# A nanobody against a Pedobacter helix-turn-helix protein

The surface this nanobody covers, on a helix-turn-helix domain protein from Pedobacter, combines helices and loops. A tryptophan and a methionine provide a hydrophobic patch, flanked by charged side chains and exposed backbone. All structures here are modelled, and computation, not experiment, decides whether a change helps, harms or preserves binding.

Target: MNDSTGKKIKMLRRQKKWAQKDMAGMLDISVPAYSKIECEITDINITRLIQVADVLGVEPCTLLPGHNGDDLLKEENKKLKEKLQYVEKEMMNLQAKLIGMYEAR

Starting nanobody: QVQLQESGGGLVQAGGSLRLSCVASGRTSGITQWVWFRQAPGKERKFVAAINDYSIKYAESVKGRFTISRDNAKNTVHLQMNSLKPEDTAVYYCHSQDRVTLENYWGKGTQVTVSS

The predicted pose of the binder on its target:
Amino acid sequence: MNDSTGKKIKMLRRQKKWAQKDMAGMLDISVPAYSKIECEITDINITRLIQVADVLGVEPCTLLPGHNGDDLLKEENKKLKEKLQYVEKEMMNLQAKLIGMYEAR
Amino acid sequence: QVQLQESGGGLVQAGGSLRLSCVASGRTSGITQWVWFRQAPGKERKFVAAINDYSIKYAESVKGRFTISRDNAKNTVHLQMNSLKPEDTAVYYCHSQDRVTLENYWGKGTQVTVSS
């Protein structure tokens, strides 16, 4: 099941640790008006969708319901990020070990 | 990891100017978005200005007086604050999110005090 536009907007806002008031300030609208966008009480027009996407730093199409062509790519991207983090952690551990051996001389 | 450090705060007379900077250090290649927030004592945090690859945004209370800019080569964002008012007194925080890891970074804040 694809997430709705309002749910996608809410998810992206929460990932940034932003409050609804932060979004409202960036969009120059009231907090209640913004809340209606996330709750899908008000239909979002294309102009507003582009503004929301700009504030969130995403392409407008990612906010549309049914944008699921990236599901396989998103899963592969997640796996690659996890592998990258693992390799970075191992590199940091090896570097710390080498620094410790050098300083213990 | 990424660390954000603000600088440029201080005490200034009303009508004066300050230039805040926030420098990111560490693995910064995914940082494409910068936001300045401020928080006065006993008040909620408020949005001030933001810049990303798509747009620059200002809170209505600072439009025309503040200018946000960034230097991607130095991983730095600036906030030029002109025509300062006592109501601009607050701790100013910079915020960024890594586009790839989605990790959020906040600075420790820099105090701005505008005396009348």

Nanobody numbering runs sequentially along the chain. Every replacement is in the binder, and each candidate is built on and compared with the best design so far.

## The binder's loops around target K16 and D54

Q: Binder Q33, in CDR1, hydrogen-bonds to target K16 and the V55 backbone and rests on W18. Binder L102, in CDR3, grazes target Q15. What does Q33W+L102H do?

A: It is predicted to weaken binding sharply, and no reliable pose emerges. Tryptophan may crowd the site, but either replacement could be responsible.

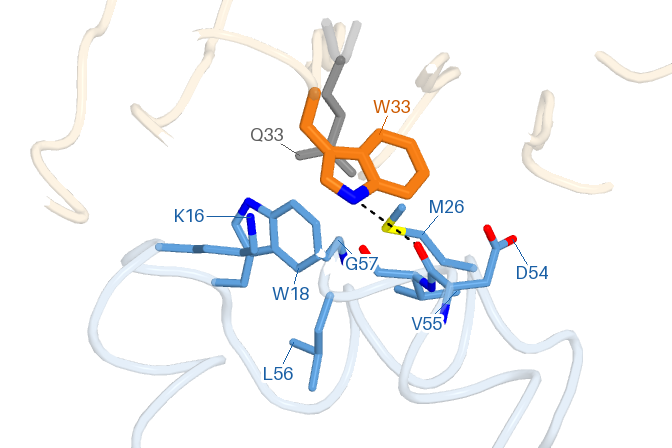
Q33W near target K16, W18 and V55, with the old side chain gray, the new one orange and target residues blue. Here and below, any dashes link polar atoms that lie close in one sampled model; a bond that most other predictions lack is treated as absent in the text.

Q: In CDR2, N52 hydrogen-bonds to the backbone of target D54. How does N52A fare?

A: It is inferior by the score. Alanine keeps no stable contact, and in this setting nothing seems to make up for the lost bond.

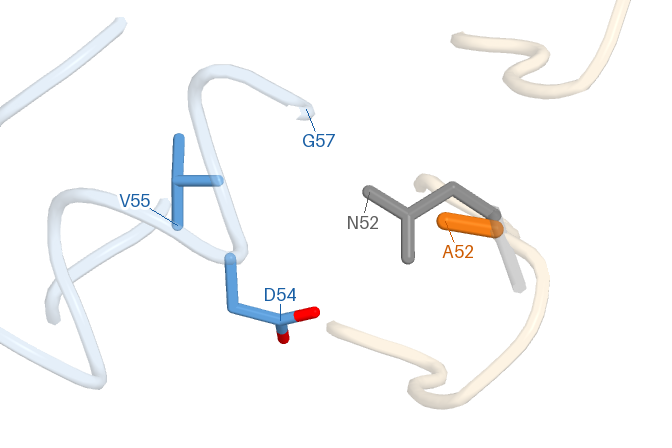
N52A beside target D54, V55 and G57.

Q: H95, in CDR3, lies against target W18 and hydrogen-bonds to the K16 backbone. What about H95T?

A: The replacement is predicted to be strongly deleterious, leaving the docking uncertain. Threonine is probably too short to fill both roles.

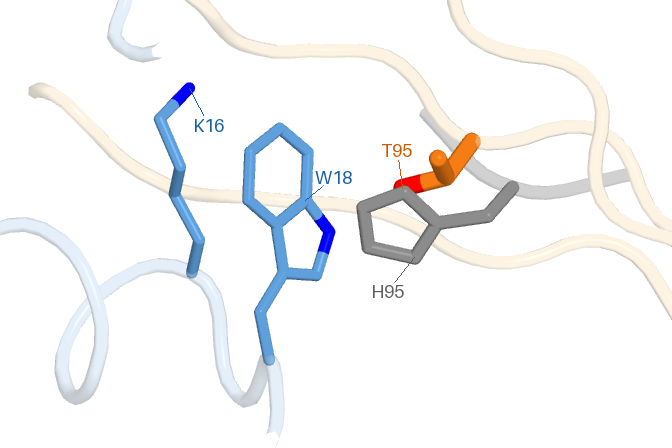
H95T with target K16 and W18.

Q: N104, also in CDR3, hydrogen-bonds to the target's Q15 backbone and leans on K16 and K17. What happens with N104Y?

A: Predicted binding falls steeply, with no dependable pose. A large ring may fit poorly where a compact amide sat.

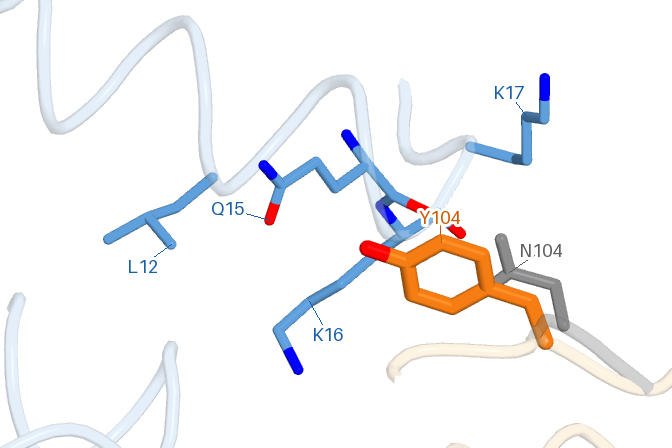
N104Y overlaid on the earlier pose, near target Q15, K16 and K17.

Q: Binder S55, in CDR2, only brushes target D54. What is the effect of S55K?

A: The candidate is far inferior by the score and cannot be placed with confidence. Lysine beside aspartate sounds attractive, and the old contact does not explain the loss.

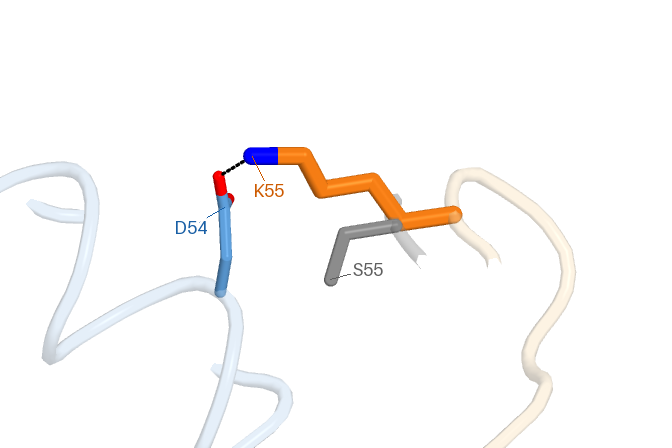
S55K next to target D54.

Q: Binder Q33 reaches target K16, W18 and V55. What if Q33N shortens it?

A: This is predicted to be beneficial and is carried forward. N33 has no persistent target contact, but binder N52 gains a hydrogen bond to the target's V55 backbone. The shorter side chain may let CDR2 settle closer.

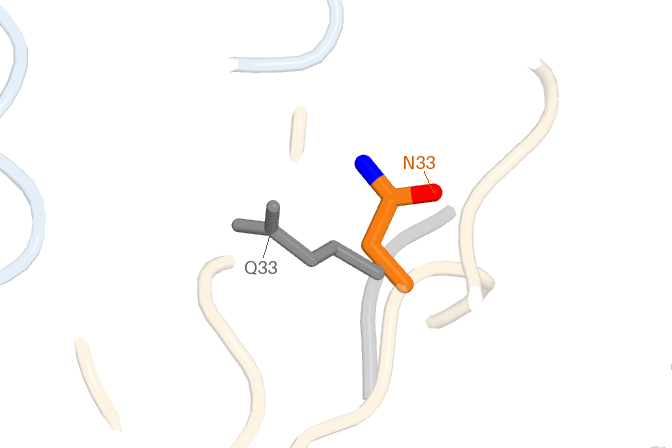
Q33N with the old binder overlaid on the new pose, and no target residue close enough to draw.

## CDR3 and the target's Q15–K17 stretch

Q: Binder N104 still meets target Q15, K16 and K17. How does N104D compare?

A: It is predicted to weaken binding greatly, and no convincing pose is found. Despite the nearby lysines, aspartate lacks the amide hydrogens that this arrangement probably uses to bond to the Q15 backbone.

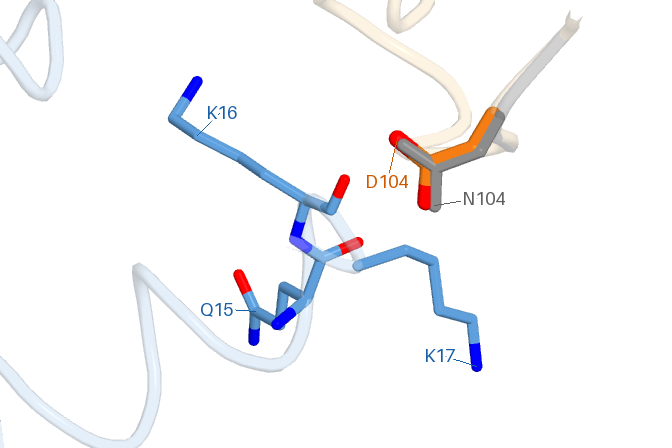
N104D overlaid on the earlier pose, with target Q15, K16 and K17.

Q: Binder R99 has no lasting target contact, while N104 sits along target Q15–K17. What does R99M+N104Y give?

A: The pair is far inferior by the score, with an unresolved binding mode. N104Y behaved similarly alone, so little can be said about methionine.

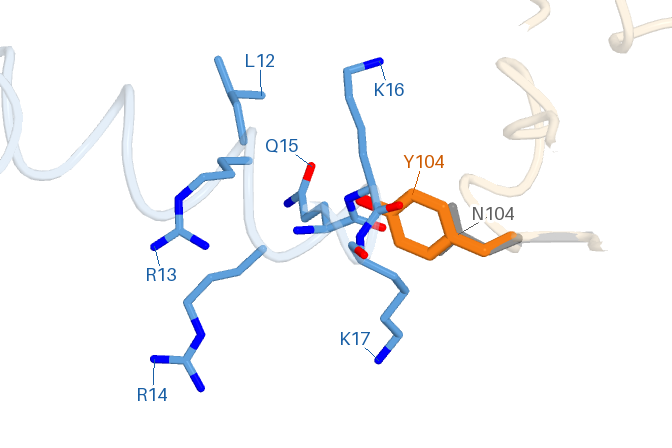
N104Y overlaid on the earlier pose, beside target L12 through K17.

Q: Neither G30 in CDR1 nor V100 in CDR3 consistently touches the target. Does G30R+V100I matter?

A: It is predicted to be deleterious. Neither new residue makes a stable contact. Binder F37 gains packing against target W18 and M26, but binder N52 loses its bond to target V55, suggesting an indirect shift in the fit.

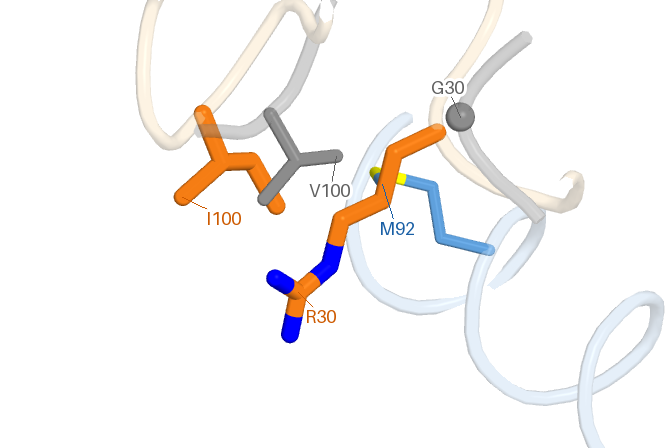
G30R+V100I with the old binder overlaid on the new pose, and target M92.

Q: Binder Y58 skims target G25, and N104 holds the Q15–K17 stretch. How does Y58R+N104G fare?

A: Predicted binding is much weaker, and the pose is unreliable. Glycine removes the side chain that made N104's contacts, though arginine may contribute too.

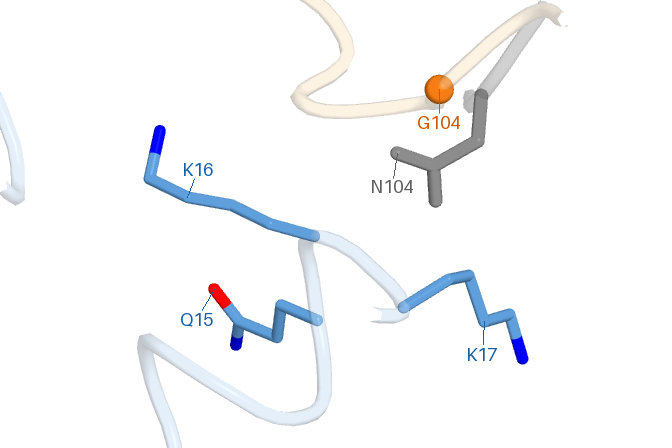
N104G overlaid on the earlier pose, near target Q15, K16 and K17.

## CDR2, CDR3 and the target's D54–E59 edge

Q: Binder K57 rests against target V55, while V100 makes no regular contact. What comes of K57R+V100D?

A: The pair is superior by the score, and both replacements are kept. R57 still lies against target V55, and D100 has no steady partner. The contacts neither explain the gain nor show which replacement supplies it.

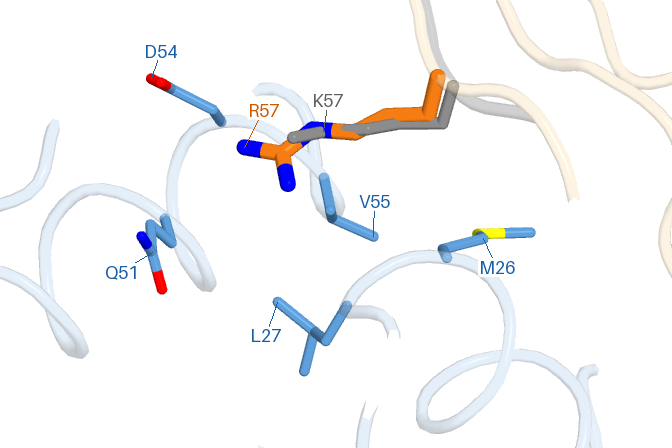
K57R near target M26, Q51, D54 and V55.

Q: Binder Y54 covers target D54, G57, V58 and E59, hydrogen-bonding to the last. L102 rests on target Q15, and N104 on Q15–K17. What about Y54H+L102H+N104S?

A: The trio is predicted to be heavily deleterious. H54 just brushes target D54, H102 target K74, and S104 target Q15 and K16.

Binder S55 gains a bond to target D54, and F37 gains packing on W18 and M26. However, binder V35 leaves target M26, while N52 and Q97 lose their bonds to the target's V55 and Q15 backbones. Both flanks appear to loosen, with no single replacement clearly to blame.

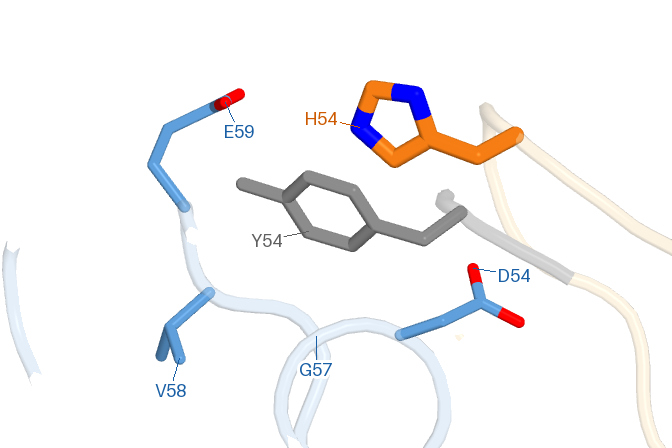
Y54H beside target D54, G57, V58 and E59.

Q: Binder Q97 hydrogen-bonds to target K16 and the Q15 backbone, and N104 bonds to that backbone too. What does Q97Y+N104D do?

A: It is far inferior by the score, with no trustworthy pose. Changing both amides probably undoes CDR3's hold on this stretch.

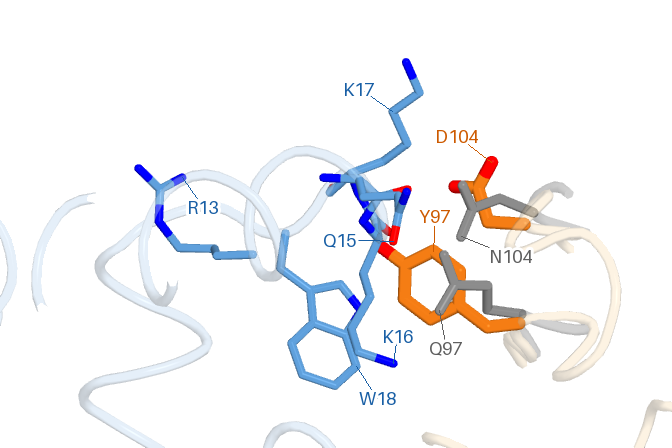
Q97Y+N104D overlaid on the earlier pose, near target Q15, K16, K17 and W18.

Q: Binder N52 bonds to the backbones of target D54 and V55, while Q97 and N104 engage the Q15–K17 stretch. How does N52A+Q97Y+N104D fare?

A: It is predicted to strengthen binding and becomes the best design so far. A52 nestles against target D54, and Y97 lies across the site on G57 and V58. D104 hydrogen-bonds to target Q15 and forms a salt bridge with K16. Binder T32 and N33 gain bonds to the target's G57 and V55 backbones, while binder Y54 lets go of G57, V58 and E59.

Only N52A separates this candidate from the previous one, yet alone it hurt the starting design. The replacements seem interdependent: a smaller residue at 52 may permit a shifted fit that suits tyrosine and aspartate.

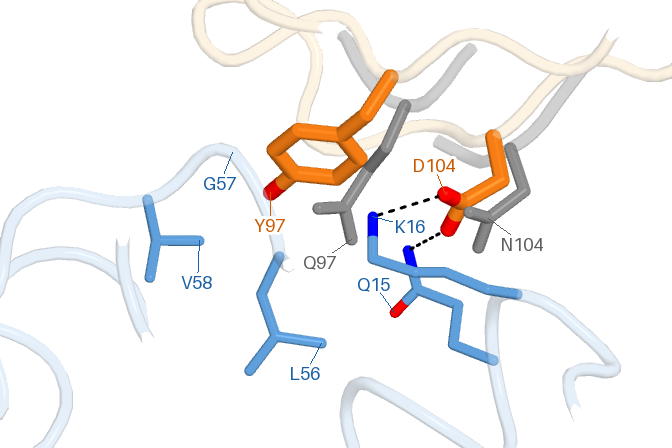
Q97Y+N104D with the old binder overlaid on the new pose, and target Q15, K16, G57 and V58.

## Around target D54, Q15 and W18

Q: Binder A52 touches target D54. L102 contacts target D70 and K74, and its backbone bonds to Q15. What follows from A52I+L102V?

A: A large loss of binding is predicted, and the docking becomes uncertain. Isoleucine may overfill the space, or valine may fall short of leucine's partners.

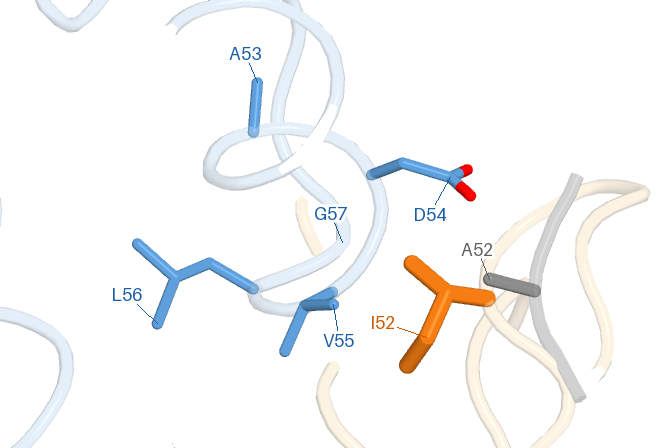
A52I overlaid on the earlier pose, beside target A53 through G57.

Q: Binder V35 lies on target W18 and M26, H95 on K16 and W18, and Y54 on D54, to which its backbone also bonds. What about V35G+Y54A+H95F?

A: This candidate is far inferior by the score and finds no secure pose. Trimming valine and tyrosine likely sacrifices packing, while phenylalanine's own effect cannot be separated out.

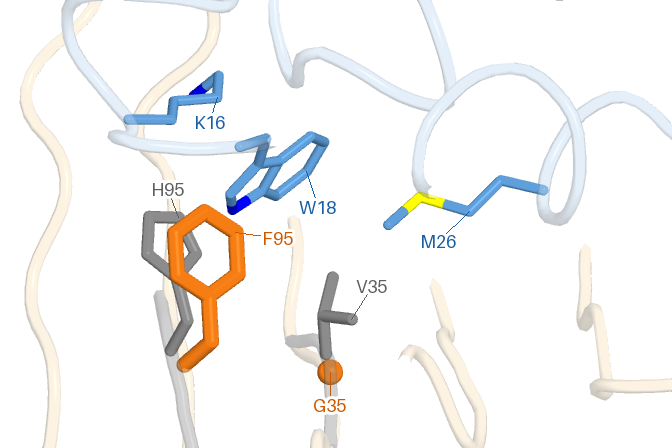
V35G+H95F overlaid on the earlier pose, with target K16, W18 and M26.

Q: With binder A52 sitting against target D54, what does A52D do?

A: It is predicted to be severely deleterious, with no credible pose. The likely cause is a larger, negative side chain pressed against another aspartate.

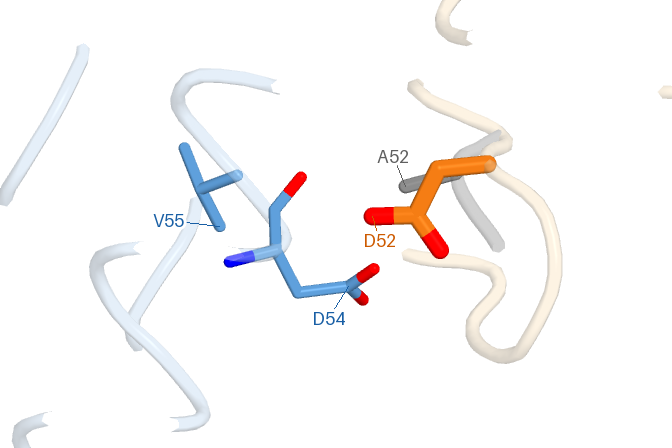
A52D overlaid on the earlier pose, near target D54 and V55.

## What this target wants

The best design overall carries Q33N+N52A+K57R+Q97Y+V100D+N104D. It is far superior to the start by the score, and its interface is predicted with confidence.

Final nanobody: QVQLQESGGGLVQAGGSLRLSCVASGRTSGITNWVWFRQAPGKERKFVAAIADYSIRYAESVKGRFTISRDNAKNTVHLQMNSLKPEDTAVYYCHSYDRDTLEDYWGKGTQVTVSS

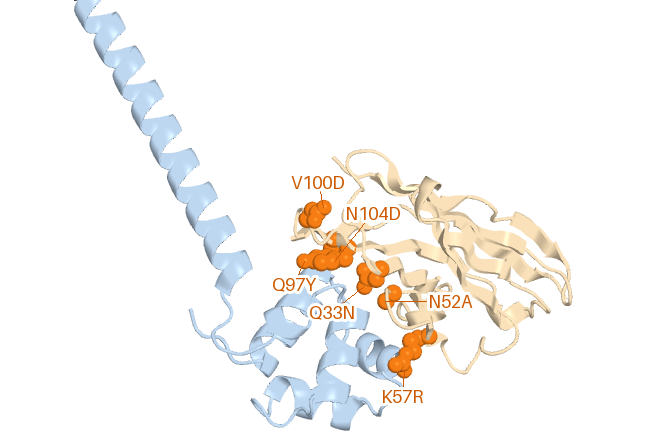
The final complex, with the target pale blue, the binder pale orange and the changed side chains as orange spheres.

The predictions favor hydrophobic and aromatic cover for target W18 and M26, supplied by binder V35, F37, F47, H95 and W106. Around that core, opposite charges meet: binder E44 with target K21, R45 with D22, R99 with E59, and D104 with K16. Several of these binder residues were never varied, so their importance is inferred from contacts.

Along the target's D54–E59 edge, the predictions favor a compact asparagine at binder 33, alanine at 52 and tyrosine at 97, with binder T32, N33 and R99 bonding to exposed target backbone. Binder 104 suits asparagine in the original arrangement, and aspartate only in the company of A52 and Y97. Binder R57, which ends up against target M26, and D100 are supported only as a pair.

The modelling argues against threonine at binder 95, lysine at 55, tyrosine at 104 and an acid at 52. It also advises caution, from combined replacements only, about bulk at 33 or 52 and about trimming V35, Y54 or L102. Above all, it favors choosing binder positions 52, 97 and 104 together.